Researcher: The target is phosphoglycolate phosphatase from Selenomonadaceae.

Target sequence: MNYKGVIFDLDGTLVNSLIDLANSVNTVLTEYNLPTHDIESYKYRVGNGIKKLMERSLPQDKQYLLDEALAKFKQVYAKHNLDHTAPYEDILTLLKTLQQQNIKLGICTNKHDEAAKNIVKLLFGEGIFSEIIGDKAGLKRKPDPGKVLMIAQNWQLKPQEIAYLGDSDVDMQTAKNADMLAVGVLWGFRPDDELKQNGADILIDKPLDLLTQVSFAK

Starting minibinder: NDDEEIKSLISKMKEVLTNKPGSEEKVRNLILDAIAKAYKKISKGISKKDKKEKKKALKKLLKNLEKLLIEFNREVILYKKIKEEKQ

Structure prediction before any mutation:
Amino acid sequence: MNYKGVIFDLDGTLVNSLIDLANSVNTVLTEYNLPTHDIESYKYRVGNGIKKLMERSLPQDKQYLLDEALAKFKQVYAKHNLDHTAPYEDILTLLKTLQQQNIKLGICTNKHDEAAKNIVKLLFGEGIFSEIIGDKAGLKRKPDPGKVLMIAQNWQLKPQEIAYLGDSDVDMQTAKNADMLAVGVLWGFRPDDELKQNGADILIDKPLDLLTQVSFAK
Amino acid sequence: NDDEEIKSLISKMKEVLTNKPGSEEKVRNLILDAIAKAYKKISKGISKKDKKEKKKALKKLLKNLEKLLIEFNREVILYKKIKEEKQ
Repeated sequence: MNYKGVIFDLDGTLVNSLIDLANSVNTVLTEYNLPTHDIESYKYRVGNGIKKLMERSLPQDKQYLLDEALAKFKQVYAKHNLDHTAPYEDILTLLKTLQQQNIKLGICTNKHDEAAKNIVKLLFGEGIFSEIIGDKAGLKRKPDPGKVLMIAQNWQLKPQEIAYLGDSDVDMQTAKNADMLAVGVLWGFRPDDELKQNGADILIDKPLDLLTQVSFAK
Repeated sequence: NDDEEIKSLISKMKEVLTNKPGSEEKVRNLILDAIAKAYKKISKGISKKDKKEKKKALKKLLKNLEKLLIEFNREVILYKKIKEEKQ
């Protein structure tokens, strides 16, 4: 048994934000009397930040609206980001199983720190995650390893005892920069090639595969 | 019917929230404990005496418990929004 801690990204790893992102974009498109899209189609539009999401959703002849539409999207999404956002299938089972094995659980996200903590409290309650670090003054964003190394220090664990789960290139780079196990998750939109190219040590298709592909200390 | 059982449990949980504000963490932990127990039985292979049908039923129970927790959290979120708007 080797690993004693797991750090997760929040959006796209623990929680599925697709429906709330899609609904917020469609609300903006409707306000401009523009065509909306099926929620499923947003799997191909999300993944590169909200500016790119809006750019991919506007018609080609309406790109001049980008900055205005993005500002409106931020307002809509702030009100509706928890309407459908929920843990991915088997995430709750994974987290509780790891907790019962005395594995330390943490979150590192580039989302604003107060918003991240509020979302985690509302969706997972208290007591599961002992460390939650989002974006805040004085801390560099991922892929800088500083936030995850602070978590390791607070846990009194070596980076080599920690697995880091994420769905993007930034997450894989963060794990490698921290000398942690880079676990790429495939239930988001990022293809396995992107995760491999950015240093993924392991790719998993389902959350519970973590329990069979990584050895955890008792 | 599993969907009817989930709706019934959610209705009971709404009564708890109405009668005992601040109890949502205890309810969440009870559901999480049930999830862990169900998975533990599935992951151990149970015993060679357990039938394939019993393992399938436990997997369905596990998915229903996750659904229950997600729906309960949704109701807690809605409850808190309504309370904030009424002040």

Modeller: Every structure and effect on binding described here is computed rather than measured.

Researcher: Is mutating the binder's Lys14 to Asp and Glu75 to Met neutral as far as binding goes?

Modeller: No, the pair is predicted to be beneficial, and this design becomes the template for further mutations. Neither position 14 in helix 1 nor position 75 in helix 3 holds a steady target contact, before or after. Binder Arg74 also loses a hydrogen bond to the backbone of target Leu82. The contacts don't explain the gain, and neither mutation can be credited alone.

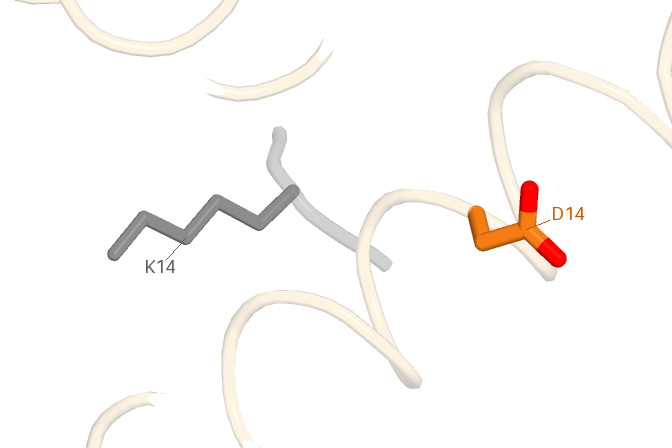
Binder Lys14 to Asp, with the old binder laid onto the new pose; old side chains are gray, new ones orange, and target residues, when close enough to appear, blue. The close-ups each come from a single predicted structure, whose polar contacts are dashed; the text goes by what most predictions agree on, which may be fewer bonds.

Researcher: Would Glu66 to Arg likely compromise the binder's hold on the target?

Modeller: Yes, the predicted hold is far weaker. Glu66, in helix 3, hydrogen bonds to the backbone of target Asp90 and Thr93 and to the Thr93 side chain, while resting against Asp90 and Leu92. A positive charge might look attractive beside Asp90, but with Arg the binder has no reliable placement. The longer side chain probably cannot replace a carboxylate that accepts hydrogen bonds. Glu66 stays.

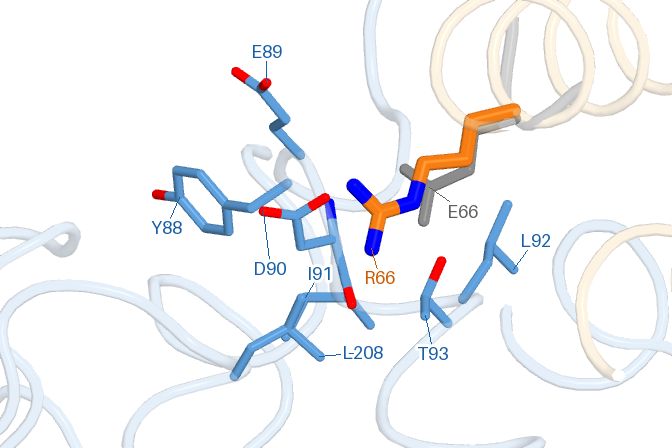
Binder Glu66 to Arg, laid onto the earlier pose, near target Asp90, Leu92 and Thr93.

Researcher: Leu62 to Asn would impair recognition of the target. True?

Modeller: True, modelled recognition is impaired, so the template keeps Leu. In helix 3, Leu62 lies against target Thr93, whereas Asn hydrogen bonds to it. Binder Lys63 gains a salt bridge with target Asp90, but binder Arg74 loses its bond to the target's Asp83 backbone and its packing against His84. In this template, those losses may outweigh the new polar contacts.

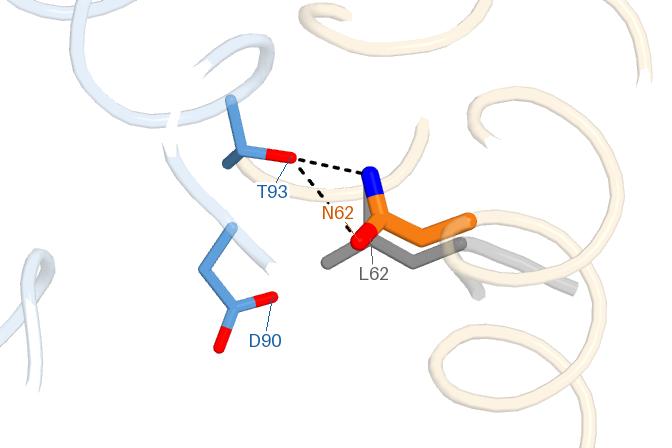
Binder Leu62 to Asn beside target Asp90 and Thr93.

Researcher: Is Lys40 to Leu a neutral change for binding?

Modeller: No, it is predicted to be detrimental and is dropped. Lys40, in helix 2, only grazes target Gln100, and Leu makes no lasting contact. A polar side chain may suit this edge better, but the contacts explain little, especially as binder Lys63 gains a salt bridge with target Asp90.

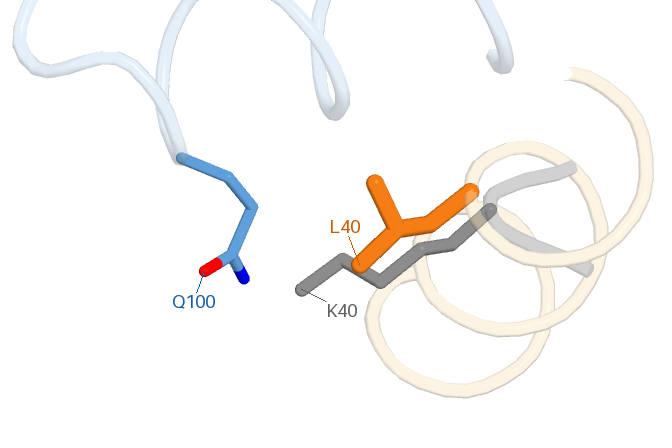
Binder Lys40 to Leu near target Gln100.

Researcher: Would Arg74 to Ile likely loosen the binder's hold?

Modeller: Yes, the predicted loss is large. From helix 3, Arg74 hydrogen bonds to the backbone of target Asp83 and His84 and leans on His84. With Ile, no dependable binding arrangement emerges. A short, nonpolar side chain presumably lacks both the reach and the hydrogen bond donors that this target loop calls for. Arg74 is retained.

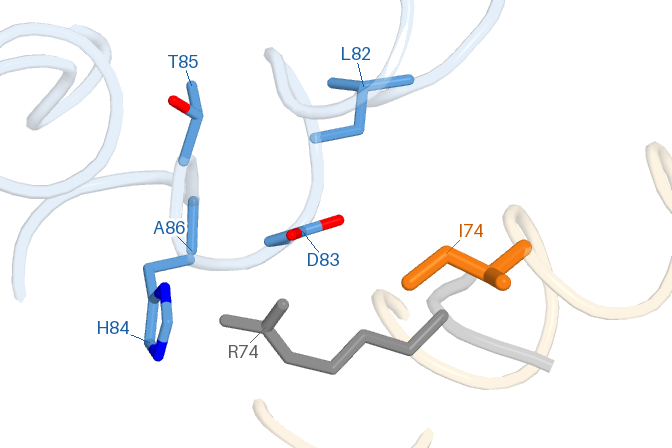
Binder Arg74 to Ile beside the target loop from Leu82 to Ala86.

Researcher: Lys63 to Met would impair recognition. Is that true?

Modeller: It is, computed recognition suffers, and the template is unchanged. Lys63, in helix 3, forms a salt bridge with target Glu89, while uncharged Met finds no regular partner. Binder Glu25 also stops packing against target Glu126. Losing the charge pair is a plausible cause.

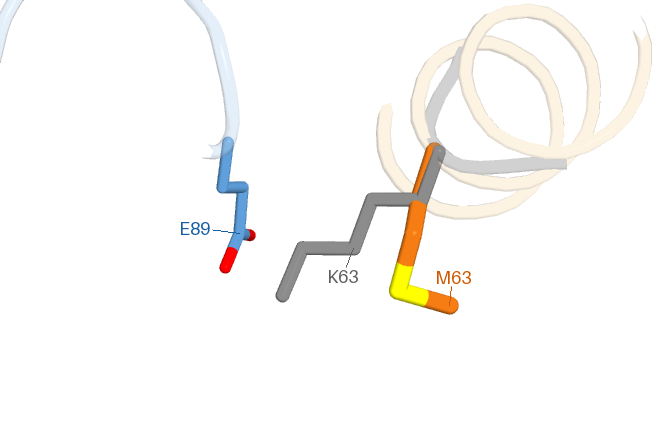
Binder Lys63 to Met near target Glu89.

Researcher: Is Ser23 to Glu neutral as far as binding goes?

Modeller: No, it improves predicted binding, and this design becomes the template. Neither residue at this loop position steadily engages the target. Binder Arg74 regains its bond to the backbone of target Leu82, while binder Arg28 and Leu32 lose packing against target Phe124 and Leu92, respectively. The benefit may be indirect, but these mixed shifts don't establish a cause.

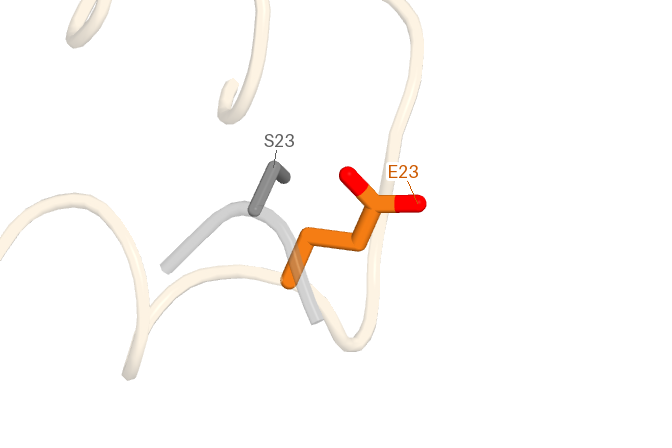
Binder Ser23 to Glu, with no target residue close enough to draw.

Researcher: On this template, would Leu62 to Asn likely compromise the hold?

Modeller: Unlikely; the modelled hold stays about the same. Asn again trades packing against target Thr93 for a hydrogen bond. This time binder Arg74 keeps its contacts, and binder Ile35 gains one with target Leu92. The cost of the swap therefore seems to depend on its surroundings. With no advantage to Asn, Leu62 stays.

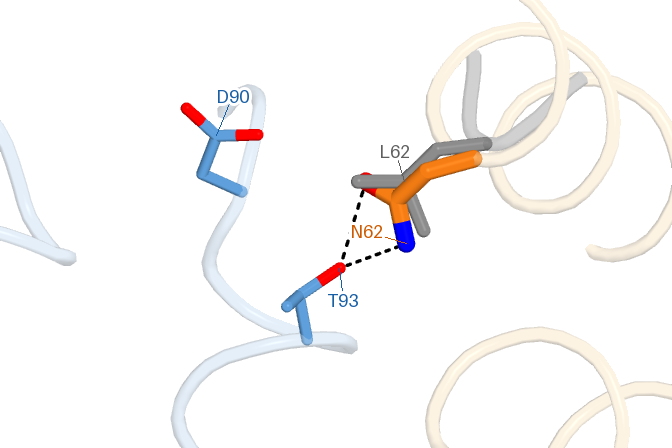
Binder Leu62 to Asn with target Asp90 and Thr93.

Researcher: Asn1 to Ser would impair recognition of the target. True?

Modeller: Not true; predicted recognition stays steady. The binder's first residue has no persistent target contact in either form, and the template keeps Asn.

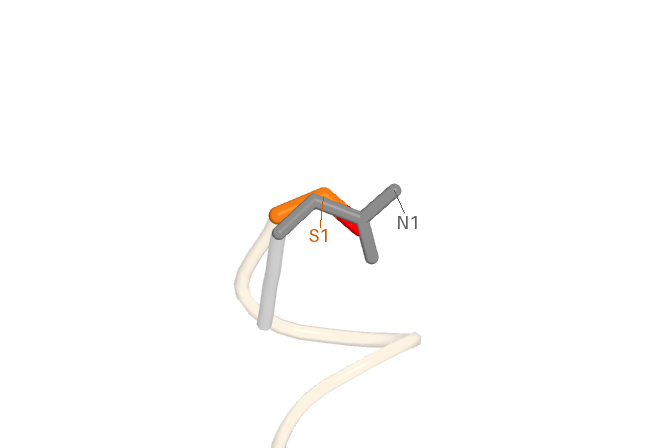
Binder Asn1 to Ser, with no target residue in range.

Researcher: Is Ile35 to Thr a neutral change for binding?

Modeller: No, it is predicted to be highly detrimental. Ile35, in helix 2, sits against target Thr93, and the mutant cannot be placed on the target with confidence. Thr is branched like Ile but smaller and more polar, so it probably gives too little hydrophobic cover to this target helix. Ile35 remains.

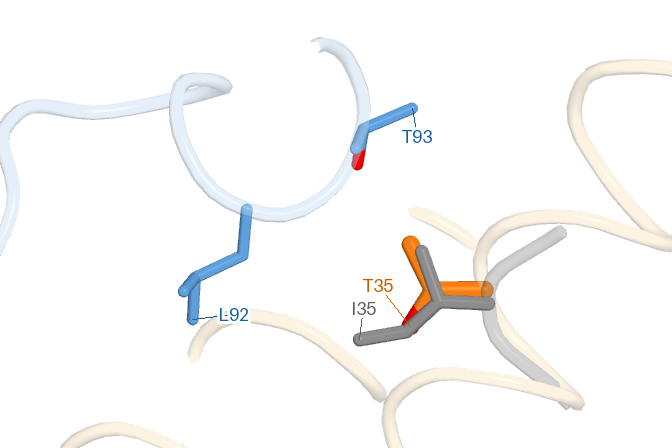
Binder Ile35 to Thr beside target Leu92 and Thr93.

Researcher: Would Asn73 to Ser likely weaken the binder's hold?

Modeller: Unlikely; the hold is expected to tighten, and Ser73 joins the template. Asn73, in helix 3, touches target Leu123 and hydrogen bonds to its backbone, whereas Ser only brushes target Leu122 and Leu123. Meanwhile, binder Arg28 regains packing against target Phe124, and binder Ile70 reaches target Leu92. The smaller side chain may let its neighbours settle closer, more than repaying the lost bond.

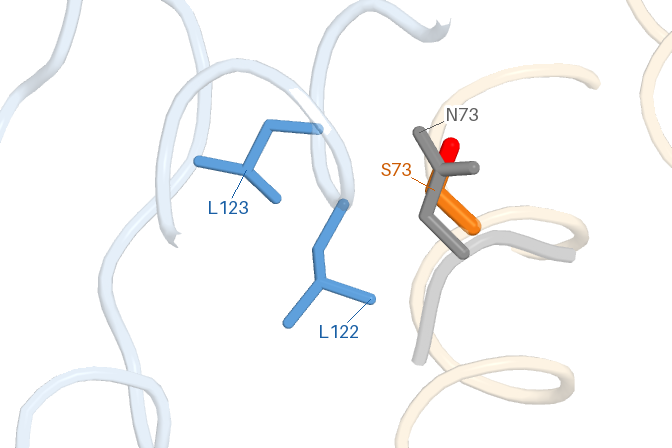
Binder Asn73 to Ser beside target Leu122 and Leu123.

Researcher: Arg28 to Ala together with Ala36 to Val would impair recognition. True?

Modeller: True, predicted recognition is severely impaired, and neither is kept. Both sit in helix 2. Arg28 hydrogen bonds to the target's Leu123 backbone and lies along Phe124 and Gly125, while Ala36 just skims target Lys96 and Gln100. The double mutant has no convincing bound position. Removing the Arg contacts could be responsible, as could crowding from Val, but this design cannot separate them.

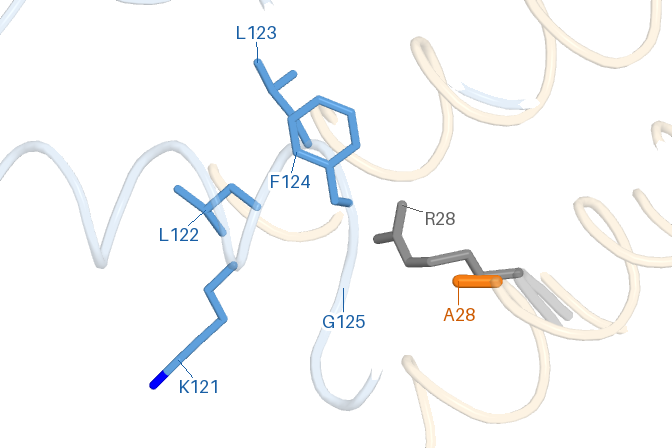
Binder Arg28 to Ala beside the target stretch from Lys121 to Gly125.

Researcher: Is Thr18 to Leu neutral where binding is concerned?

Modeller: Yes, it is neutral in the prediction. This helix 1 position has no stable target contact with either side chain, so the added hydrophobic surface apparently goes unused. Thr18 stays.

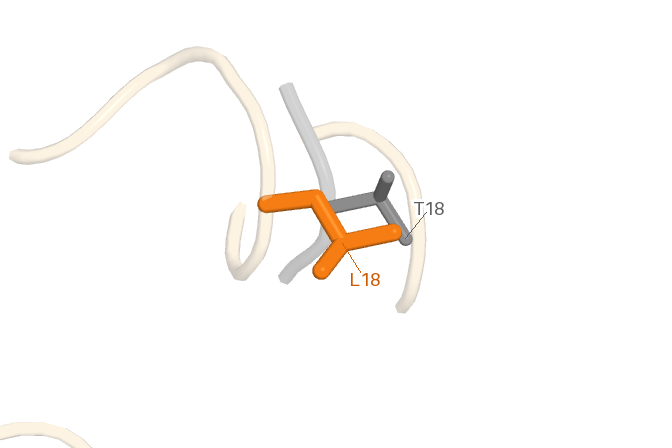
Binder Thr18 to Leu, with no target residue near enough to show.

Researcher: Would Ile46 to Lys likely compromise the hold?

Modeller: Unlikely; the computed hold is much the same. This loop residue gains a charge but has no consistent target partner before or after. The template keeps Ile.

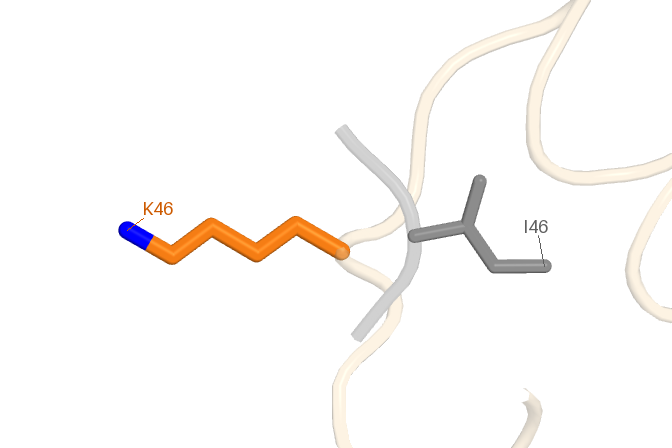
Binder Ile46 to Lys, with the old binder laid onto the new pose and no target residue in range.

Researcher: Lys51 to Ser would impair recognition. True?

Modeller: Not true; modelled recognition holds steady, and the mutation is not carried forward. Neither side chain at this loop position maintains a target contact. Binder Lys63 gains packing against target Glu89 and a salt bridge with target Asp90, without evident benefit.

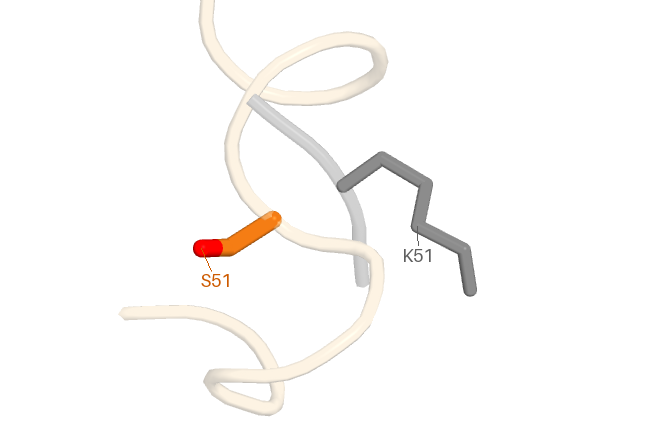
Binder Lys51 to Ser, with no target residue close enough to appear.

Researcher: Which design is best overall?

Modeller: The one carrying Lys14 to Asp, Ser23 to Glu, Asn73 to Ser and Glu75 to Met. Its predicted binding is far better than the starting design's, and its interface is confidently modelled.

Final sequence: NDDEEIKSLISKMDEVLTNKPGEEEKVRNLILDAIAKAYKKISKGISKKDKKEKKKALKKLLKNLEKLLIEFSRMVILYKKIKEEKQ

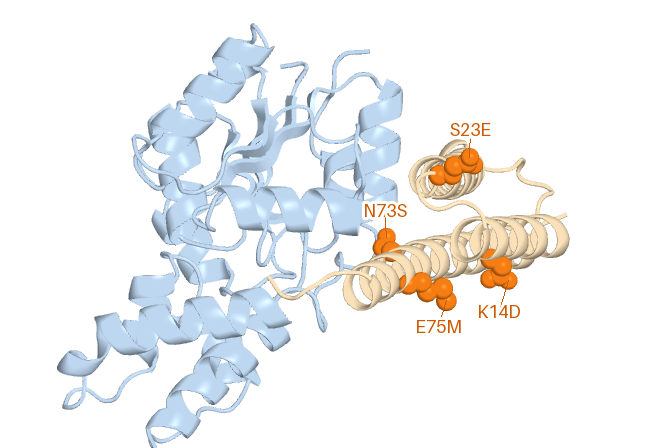
The whole final complex, with the target pale blue, the binder pale orange and side chains that differ from the start as orange spheres.

Researcher: What does this target want from a binder?

Modeller: The predictions favor a hydrophobic centre built from binder helices 2 and 3. Binder Ile35 and Leu62 cover target Thr93, binder Leu69 and Ile70 meet target Leu92, and binder Tyr39 spans target Thr93, Thr97, Leu208 and Leu211. Of these, only positions 35 and 62 are probed by mutation: 35 appears to need nonpolar bulk, while 62 tolerates Asn in one template.

They also favor side chains that hydrogen bond to the target's backbone: an acceptor at binder Glu66, a long donor at Arg74, and possibly another at Arg28, which is only changed as part of a pair. Binder Lys63 supplies a favored positive charge opposite target Glu89. Salt bridges from binder Asp33 to target Lys96 and binder Lys81 to target Asp83 are present but untested.

Elsewhere on the binder, the predictions prefer a small Ser at 73, Glu at 23, Lys over Leu at 40, and Asp14 paired with Met75. They argue against reversing the charge at 66, making 35 smaller and polar, or replacing Lys63 or Arg74 with a nonpolar side chain.